Our target was the tail terminator, a protein that caps a bacteriophage tail, though the sequence here may be just one domain of it. The site we were looking at spanned a helix, neighbouring strands and their loops.

Here is the target sequence: MARPRLELQKILKDIVPNVYFQPPNNLQMAYPCIIYARDNMDVSYADNGPYRHAIRYEVTVIDQNPDSALVDQVALLPLASHNRFFTADNLNHDVFTLYF

And here is the starting design, a 69-residue helical minibinder: SENEYLEYIDRIADKVLEVEPGLDKEEVKKAIAKIFKEAGGIDLNEYKLFLSDEILLLELVEMVKKELQ

This is the structural model for those sequences.
């Protein structure tokens, strides 16, 4: 069974104070932060592994520090995998897929 | 603000009672406040999501029911 989103919220808040779930485009965010959203991919697809009954999230660490400790902490979360990195407006973005 | 927080808790509790009308509203409000505090707090857009997103609301209803067992 998928775990409640608010459990994931707490886990991410323990990593960094600024955590935003599916923020609207006009939200003024504080940095560093983690943003996350439910992924549109079908989470039931993980048929033979620990992912079978979990929700897939996209989790992005946004930090001005290129050596952000937050990235390492998210990378260590169970069922997290790093997808890509990019920069925009002098902010580093590390994008993860996380099954919860 | 404290008043805005309490207003959202009250509105979310009403939504929970629409799903589970047998629960006591004051106990539901206490459970919601505890759940949100244990999650590290929520911001304004998040409690708006509980008012409009059925998936999020139903997850909260199950958490409230467990809290009140």
């Amino acid at each position: 069974m998928a775990r409640p989103r608010l459990e994931l919220q707490k886990i991410l808040k323990d990593i960094v104070p600024n955590v935003y779930f599916q923020p609207p485009n006009n939200l003024q965010m504080a940095y560093p932060c983690i943003i996350y959203a439910r992924d549109n991919m079908d989470v039931s697809y993980a048929d033979n592994g620990p992912y079978r009954h979990a929700i897939r999230y996209e989790v992005t660490v946004i930090d001005q520090n290129p050596d952000s400790a937050l990235v390492d902490q998210v990378a260590l979360l169970p069922l997290a995998s790093h997808n890509r990195f990019f920069t925009a407006d002098n902010l580093n973005h590390d994008v993860f897929t996380l099954y919860f | 603000s404290e008043n805005e927080y309490l207003e959202y808790i009250d509105r979310i509790a009403d939504k929970v009672l629409e799903v589970e009308p047998g629960l006591d509203k004051e106990e539901v409000k206490k459970a919601i406040a505890k759940i949100f505090k244990e999650a590290g707090g929520i911001d304004l857009n998040e409690y708006k999501l509980f008012l409009s997103d059925e998936i999020l609301l139903l997850e909260l209803v199950e958490m409230v029911k467990k809290e009140l067992q």

On the target, Arg5 and Leu6 lay in a helix, Phe21 and Arg38 in strands, and Pro23, Pro24 and Leu27 in a loop. Every structure and outcome you will meet was computed, with nothing measured. Each trial made substitutions in the best binder so far, which I'll call the working design.

## Trial 1: L60F

We began with L60F, in helix 4, where the leucine only grazed target Leu6. The modelled interaction got weaker. The variant could not be placed reliably on the target, so crowding by the larger ring is only a guess.

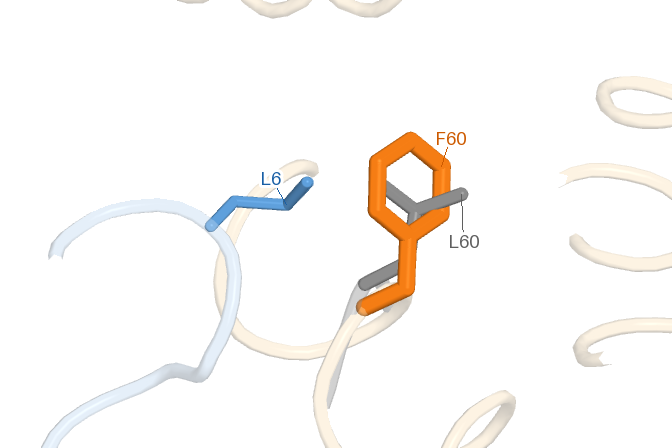
L60F is overlaid on the earlier pose, with the old side chain gray, the new one orange and target Leu6 blue. Only one of the repeated predictions is pictured each time, with dashes for its possible hydrogen bonds; only those that persist from model to model count as bonds in the text.

## Trial 2: N45F

Next came N45F, in helix 3, where the asparagine rested against target Pro24. This was predicted to be highly advantageous, and it became the working design. Phe45 lay against target Phe21, Pro23, Pro24 and Leu27, while binder Glu46 gained a hydrogen bond to the Phe21 backbone. A broad ring probably suited this nonpolar patch better than a small polar amide.

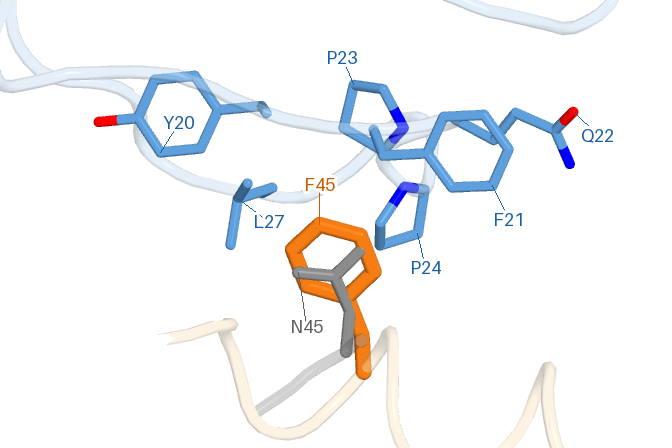
N45F is shown with target Tyr20 through Pro24 and Leu27.

## Trial 3: F45W+E59D

F45W+E59D enlarged that ring and shortened helix 4's Glu59, which touched target Pro4 and hydrogen-bonded to the Arg5 backbone. The modelled interaction became much weaker. Trp45 still covered the loop and bonded to the backbone of target Phe21, but binder Glu46 lost its bond there, and Asp59 kept only Pro4. The shorter acid may have lacked reach, though either substitution could have been responsible.

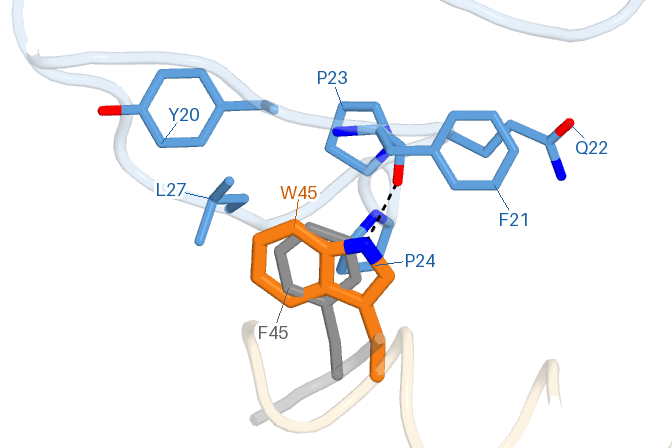
F45W is shown with target Tyr20 through Pro24 and Leu27.

## Trial 4: D43N+L49V

D43N+L49V changed a loop aspartate that brushed target Val19 and Tyr20, and a helix 3 leucine lying against target Phe21. The pair was predicted to be damaging. Yet Asn43 met Tyr20 and hydrogen-bonded to the Val19 backbone, and the binder's Gly41 backbone bonded to target Gln9. Val49 still reached Phe21, but perhaps covered it less well.

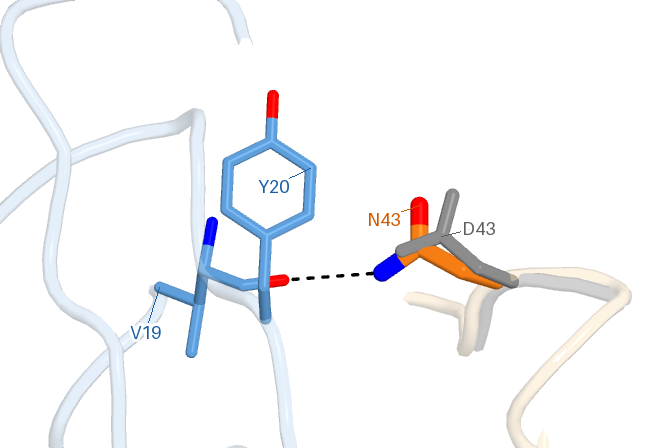
D43N appears beside target Val19 and Tyr20.

## Trial 5: G41E

G41E put an acid on a loop glycine that skimmed target Gln9 and Lys13. It was predicted to be tolerated, with essentially no change, and was not kept. Glu41 found no lasting partner on the target, which probably explains the indifference.

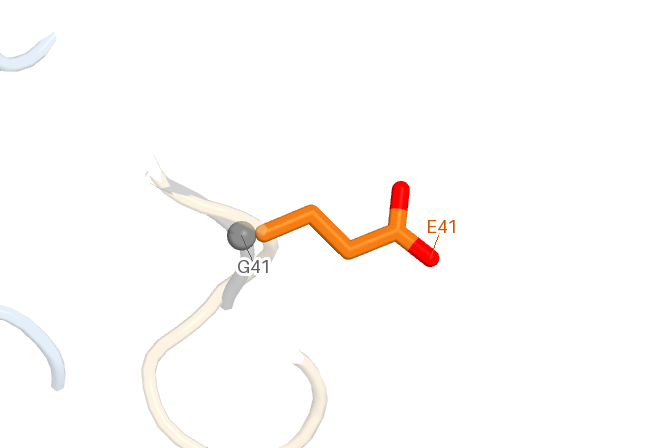
G41E appears with no target residue near enough to draw.

## Trial 6: E38Y

In helix 2, E38Y replaced a glutamate in marginal contact with target Lys10. The modelled interaction weakened sharply. Tyr38 was just as marginal, and binder Ala39 gained contact with target Gln9, so the contacts don't explain this result.

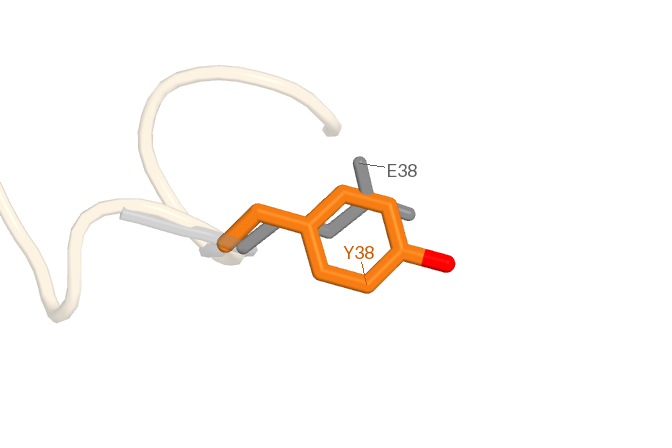
E38Y is shown without target residues, none being close enough.

## Trial 7: A39I+F50Y

A39I+F50Y altered two residues, in helices 2 and 3, that both leaned on target Leu6. Together they were predicted to be very damaging. Ile39 stayed on Leu6, whereas Tyr50 left it and hydrogen-bonded to target Arg5. Lost nonpolar packing or extra bulk at position 39 may have been the cost.

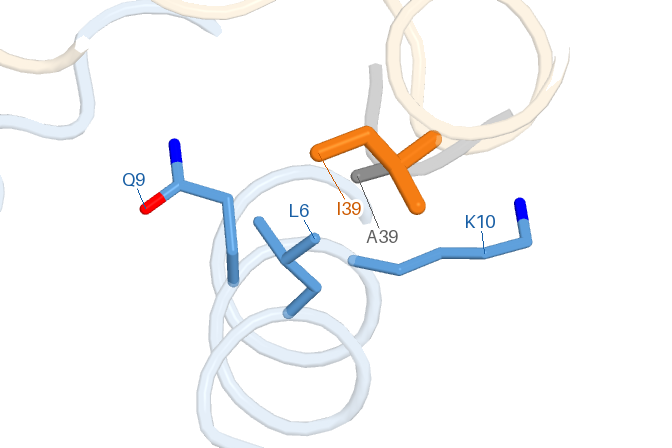
A39I appears with target Leu6, Gln9 and Lys10.

## Trial 8: A39R+L56A

A39R+L56A changed the same alanine by target Leu6, plus helix 4's Leu56, which sat against target Arg5 and Phe21. The result was a far weaker modelled interaction, with no dependable pose. Arginine may have crowded Leu6, or alanine may have left a gap.

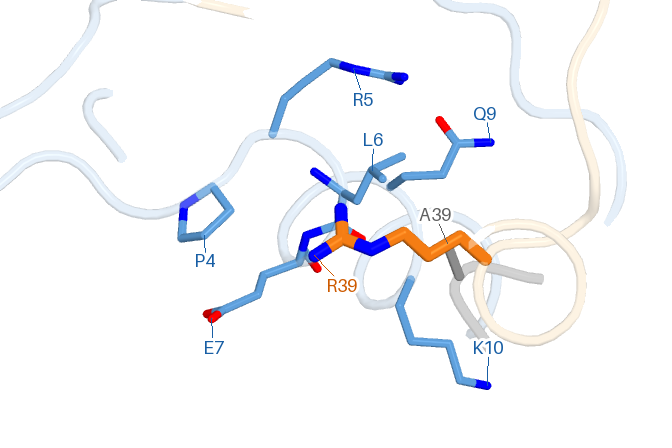
A39R is laid onto the earlier pose among target Pro4 through Glu7, Gln9 and Lys10.

## Trial 9: F36H

F36H made a helix 2 ring more polar where it met target Leu6. The modelled interaction held about level, and the working design kept Phe36. His36 scarcely reached Leu6, and binder Phe45 and Glu59 lost their packing against target Phe21 and Pro4, respectively. Apparently the interface could absorb those losses.

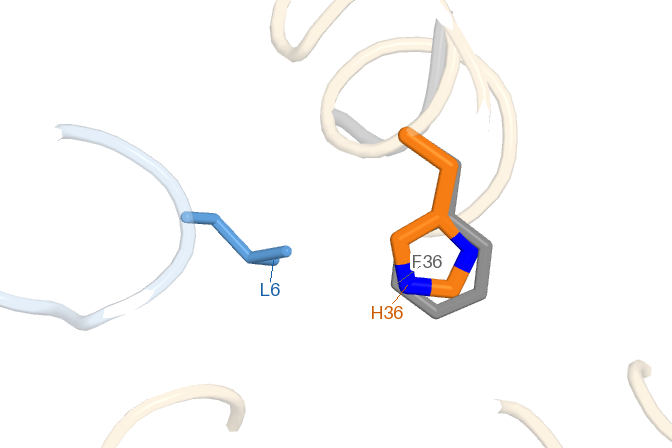
F36H is shown next to target Leu6.

## Trial 10: F45L+I55Q

F45L+I55Q replaced the ring covering the target's proline loop and a helix 4 isoleucine resting on target Arg38. This was predicted to be severely damaging, and no trustworthy pose emerged. Both substitutions removed nonpolar surface, a plausible cause, but we can't separate them.

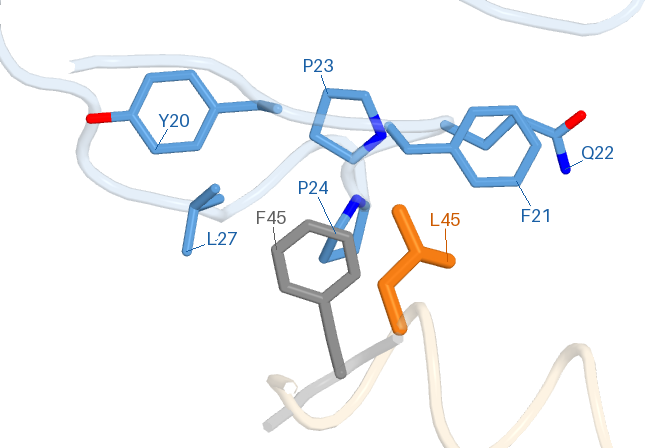
F45L is overlaid on the earlier pose beside target Tyr20 through Pro24 and Leu27.

## Trial 11: L56E+L58M

L56E+L58M changed two helix 4 leucines, the first against target Arg5 and Phe21, the second without stable target contact. The modelled interaction got stronger, and both were carried forward. Glu56 kept that packing and formed salt bridges to target Arg5 and Arg38. Binder Glu59 also bridged to Arg38, while binder Asp53 let go of it. Met58 made no lasting contact, so charge pairing is the likelier explanation, although it wasn't tested alone.

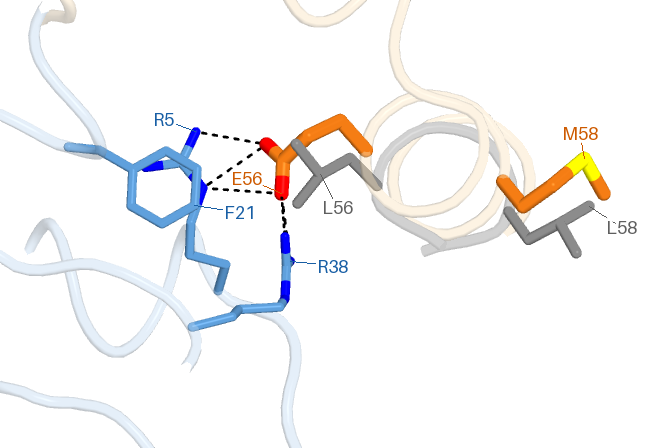
L56E+L58M appears with target Arg5, Phe21 and Arg38.

## Trial 12: E56N+E59A

E56N+E59A neutralized the two helix 4 glutamates engaging target Arg5 and Arg38. The modelled interaction grew much weaker. Asn56 managed a hydrogen bond to Arg5, Ala59 lost contact, and binder Glu46 lost its bond to the target's Phe21 backbone. Neutral side chains presumably couldn't replace the salt bridges.

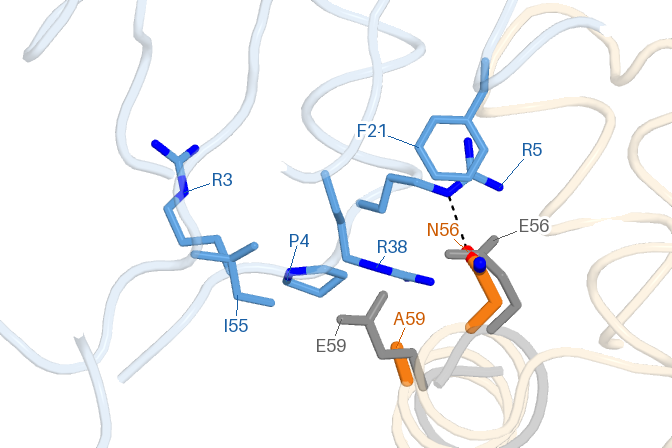
E56N+E59A is shown with target residues including Arg5, Phe21 and Arg38.

## Trial 13: E56W+E59Y

E56W+E59Y exchanged those same partners of target Arg5 and Arg38 for aromatics. The exchange was predicted to be highly damaging, and the binder's placement became uncertain. Lost charge and added bulk could both have contributed.

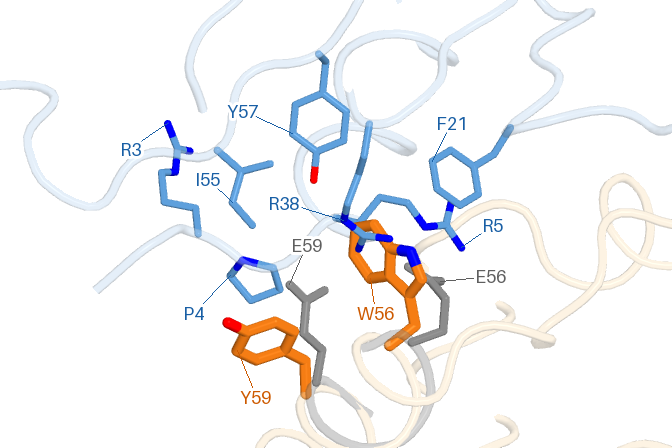
E56W+E59Y is laid onto the earlier pose near target residues including Arg5, Phe21 and Arg38.

## Trial 14: E46M+M63L

E46M+M63L involved helix 3's Glu46, which formed a salt bridge with target Arg5 and bonded to the Phe21 backbone, and helix 4's Met63, which covered target Pro4 and Leu6. The modelled interaction weakened greatly, leaving no reliable pose. Methionine can't reproduce the glutamate's polar bonds, a likely reason, though Leu63 may have mattered too.

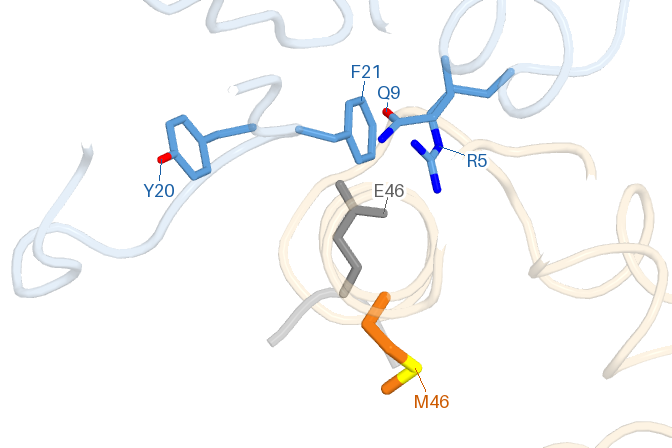
E46M is overlaid on the earlier pose with target Arg5, Gln9, Tyr20 and Phe21.

## Trial 15: F50N+M63N

F50N+M63N put asparagines at two positions, in helices 3 and 4, that touched target Leu6. They were predicted to be very damaging. No convincing pose remained, perhaps because short polar side chains made poor neighbours for that leucine.

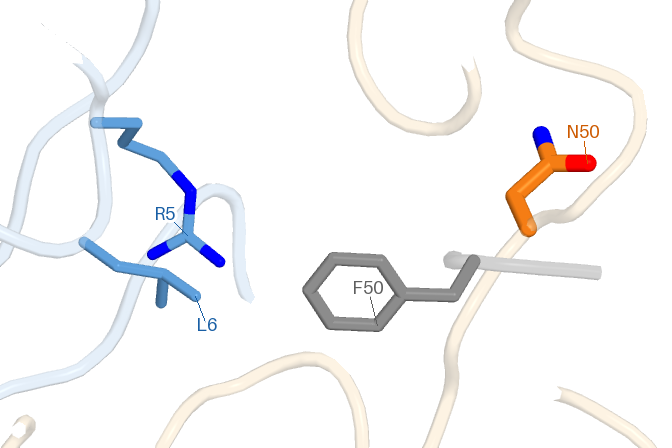
F50N is laid onto the earlier pose beside target Arg5 and Leu6.

## Trial 16: E27K+L49F

E27K+L49F reversed a helix 2 charge with no stable target contact and enlarged the helix 3 leucine on target Phe21. Predicted to be advantageous, the pair entered the working design. Phe49 reached target Phe21 and Gln22, and binder Asp53 regained its salt bridge to target Arg38. Lys27 found no target partner, so broader aromatic packing seems the likelier cause, though neither substitution was isolated.

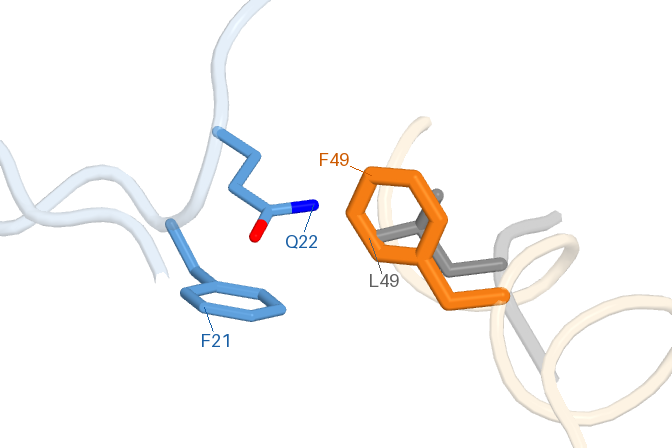
L49F appears with target Phe21 and Gln22.

## Trial 17: F49V+I55W

F49V+I55W shrank that residue on target Phe21 and Gln22 and enlarged the binder isoleucine against target Arg38. The modelled interaction got weaker. Trp55 kept Arg38 and added the target's own Ile55, but Val49 hardly reached Phe21, and binder Asp53 lost its salt bridge. As in trial 4, valine may have been too small.

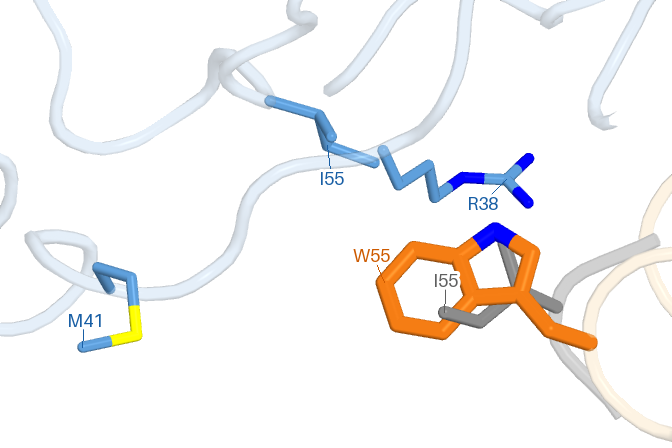
I55W is shown with target Arg38, Met41 and Ile55.

## What the predictions favored

The best design came from trial 16 and carried E27K+N45F+L49F+L56E+L58M. Its modelled interaction was far stronger than the starting design's, and its interface was predicted with confidence.

Here is its sequence: SENEYLEYIDRIADKVLEVEPGLDKEKVKKAIAKIFKEAGGIDLFEYKFFLSDEIELMELVEMVKKELQ

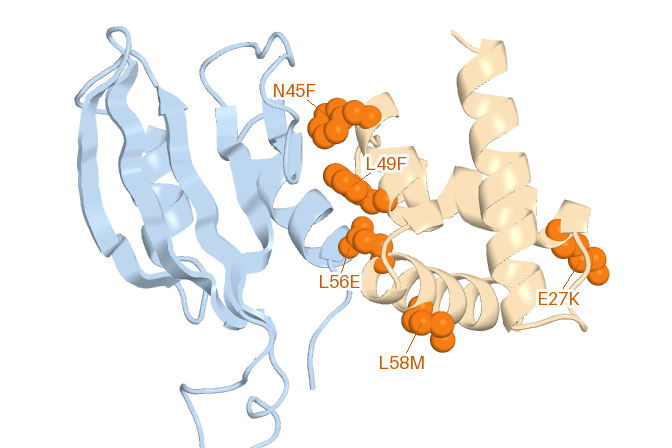
The final complex shows the target in pale blue and the binder in pale orange, with side chains changed from the start as orange spheres.

So what did this target want? The predictions favored phenylalanine at binder position 45, over the target's proline loop, and this was the only gain traced to a single substitution. They also appeared to favor an aromatic at position 49, against target Phe21.

Around target Arg5 and Arg38, they favored acids: binder Glu46, Glu56 and Glu59, supported by Asp53 and by packing from binder Ile55. Around target Leu6, they favored nonpolar binder Phe50 and Met63 beside a small Ala39, while position 36 tolerated histidine.

With the caution that most evidence came from paired substitutions, the predictions argued against neutralizing or shortening those glutamates, shrinking positions 45 and 49, and bringing extra bulk or polarity to positions 39, 50 and 63. Aromatics at binder positions 38 and 60 were also disfavored, for reasons the contacts left unclear.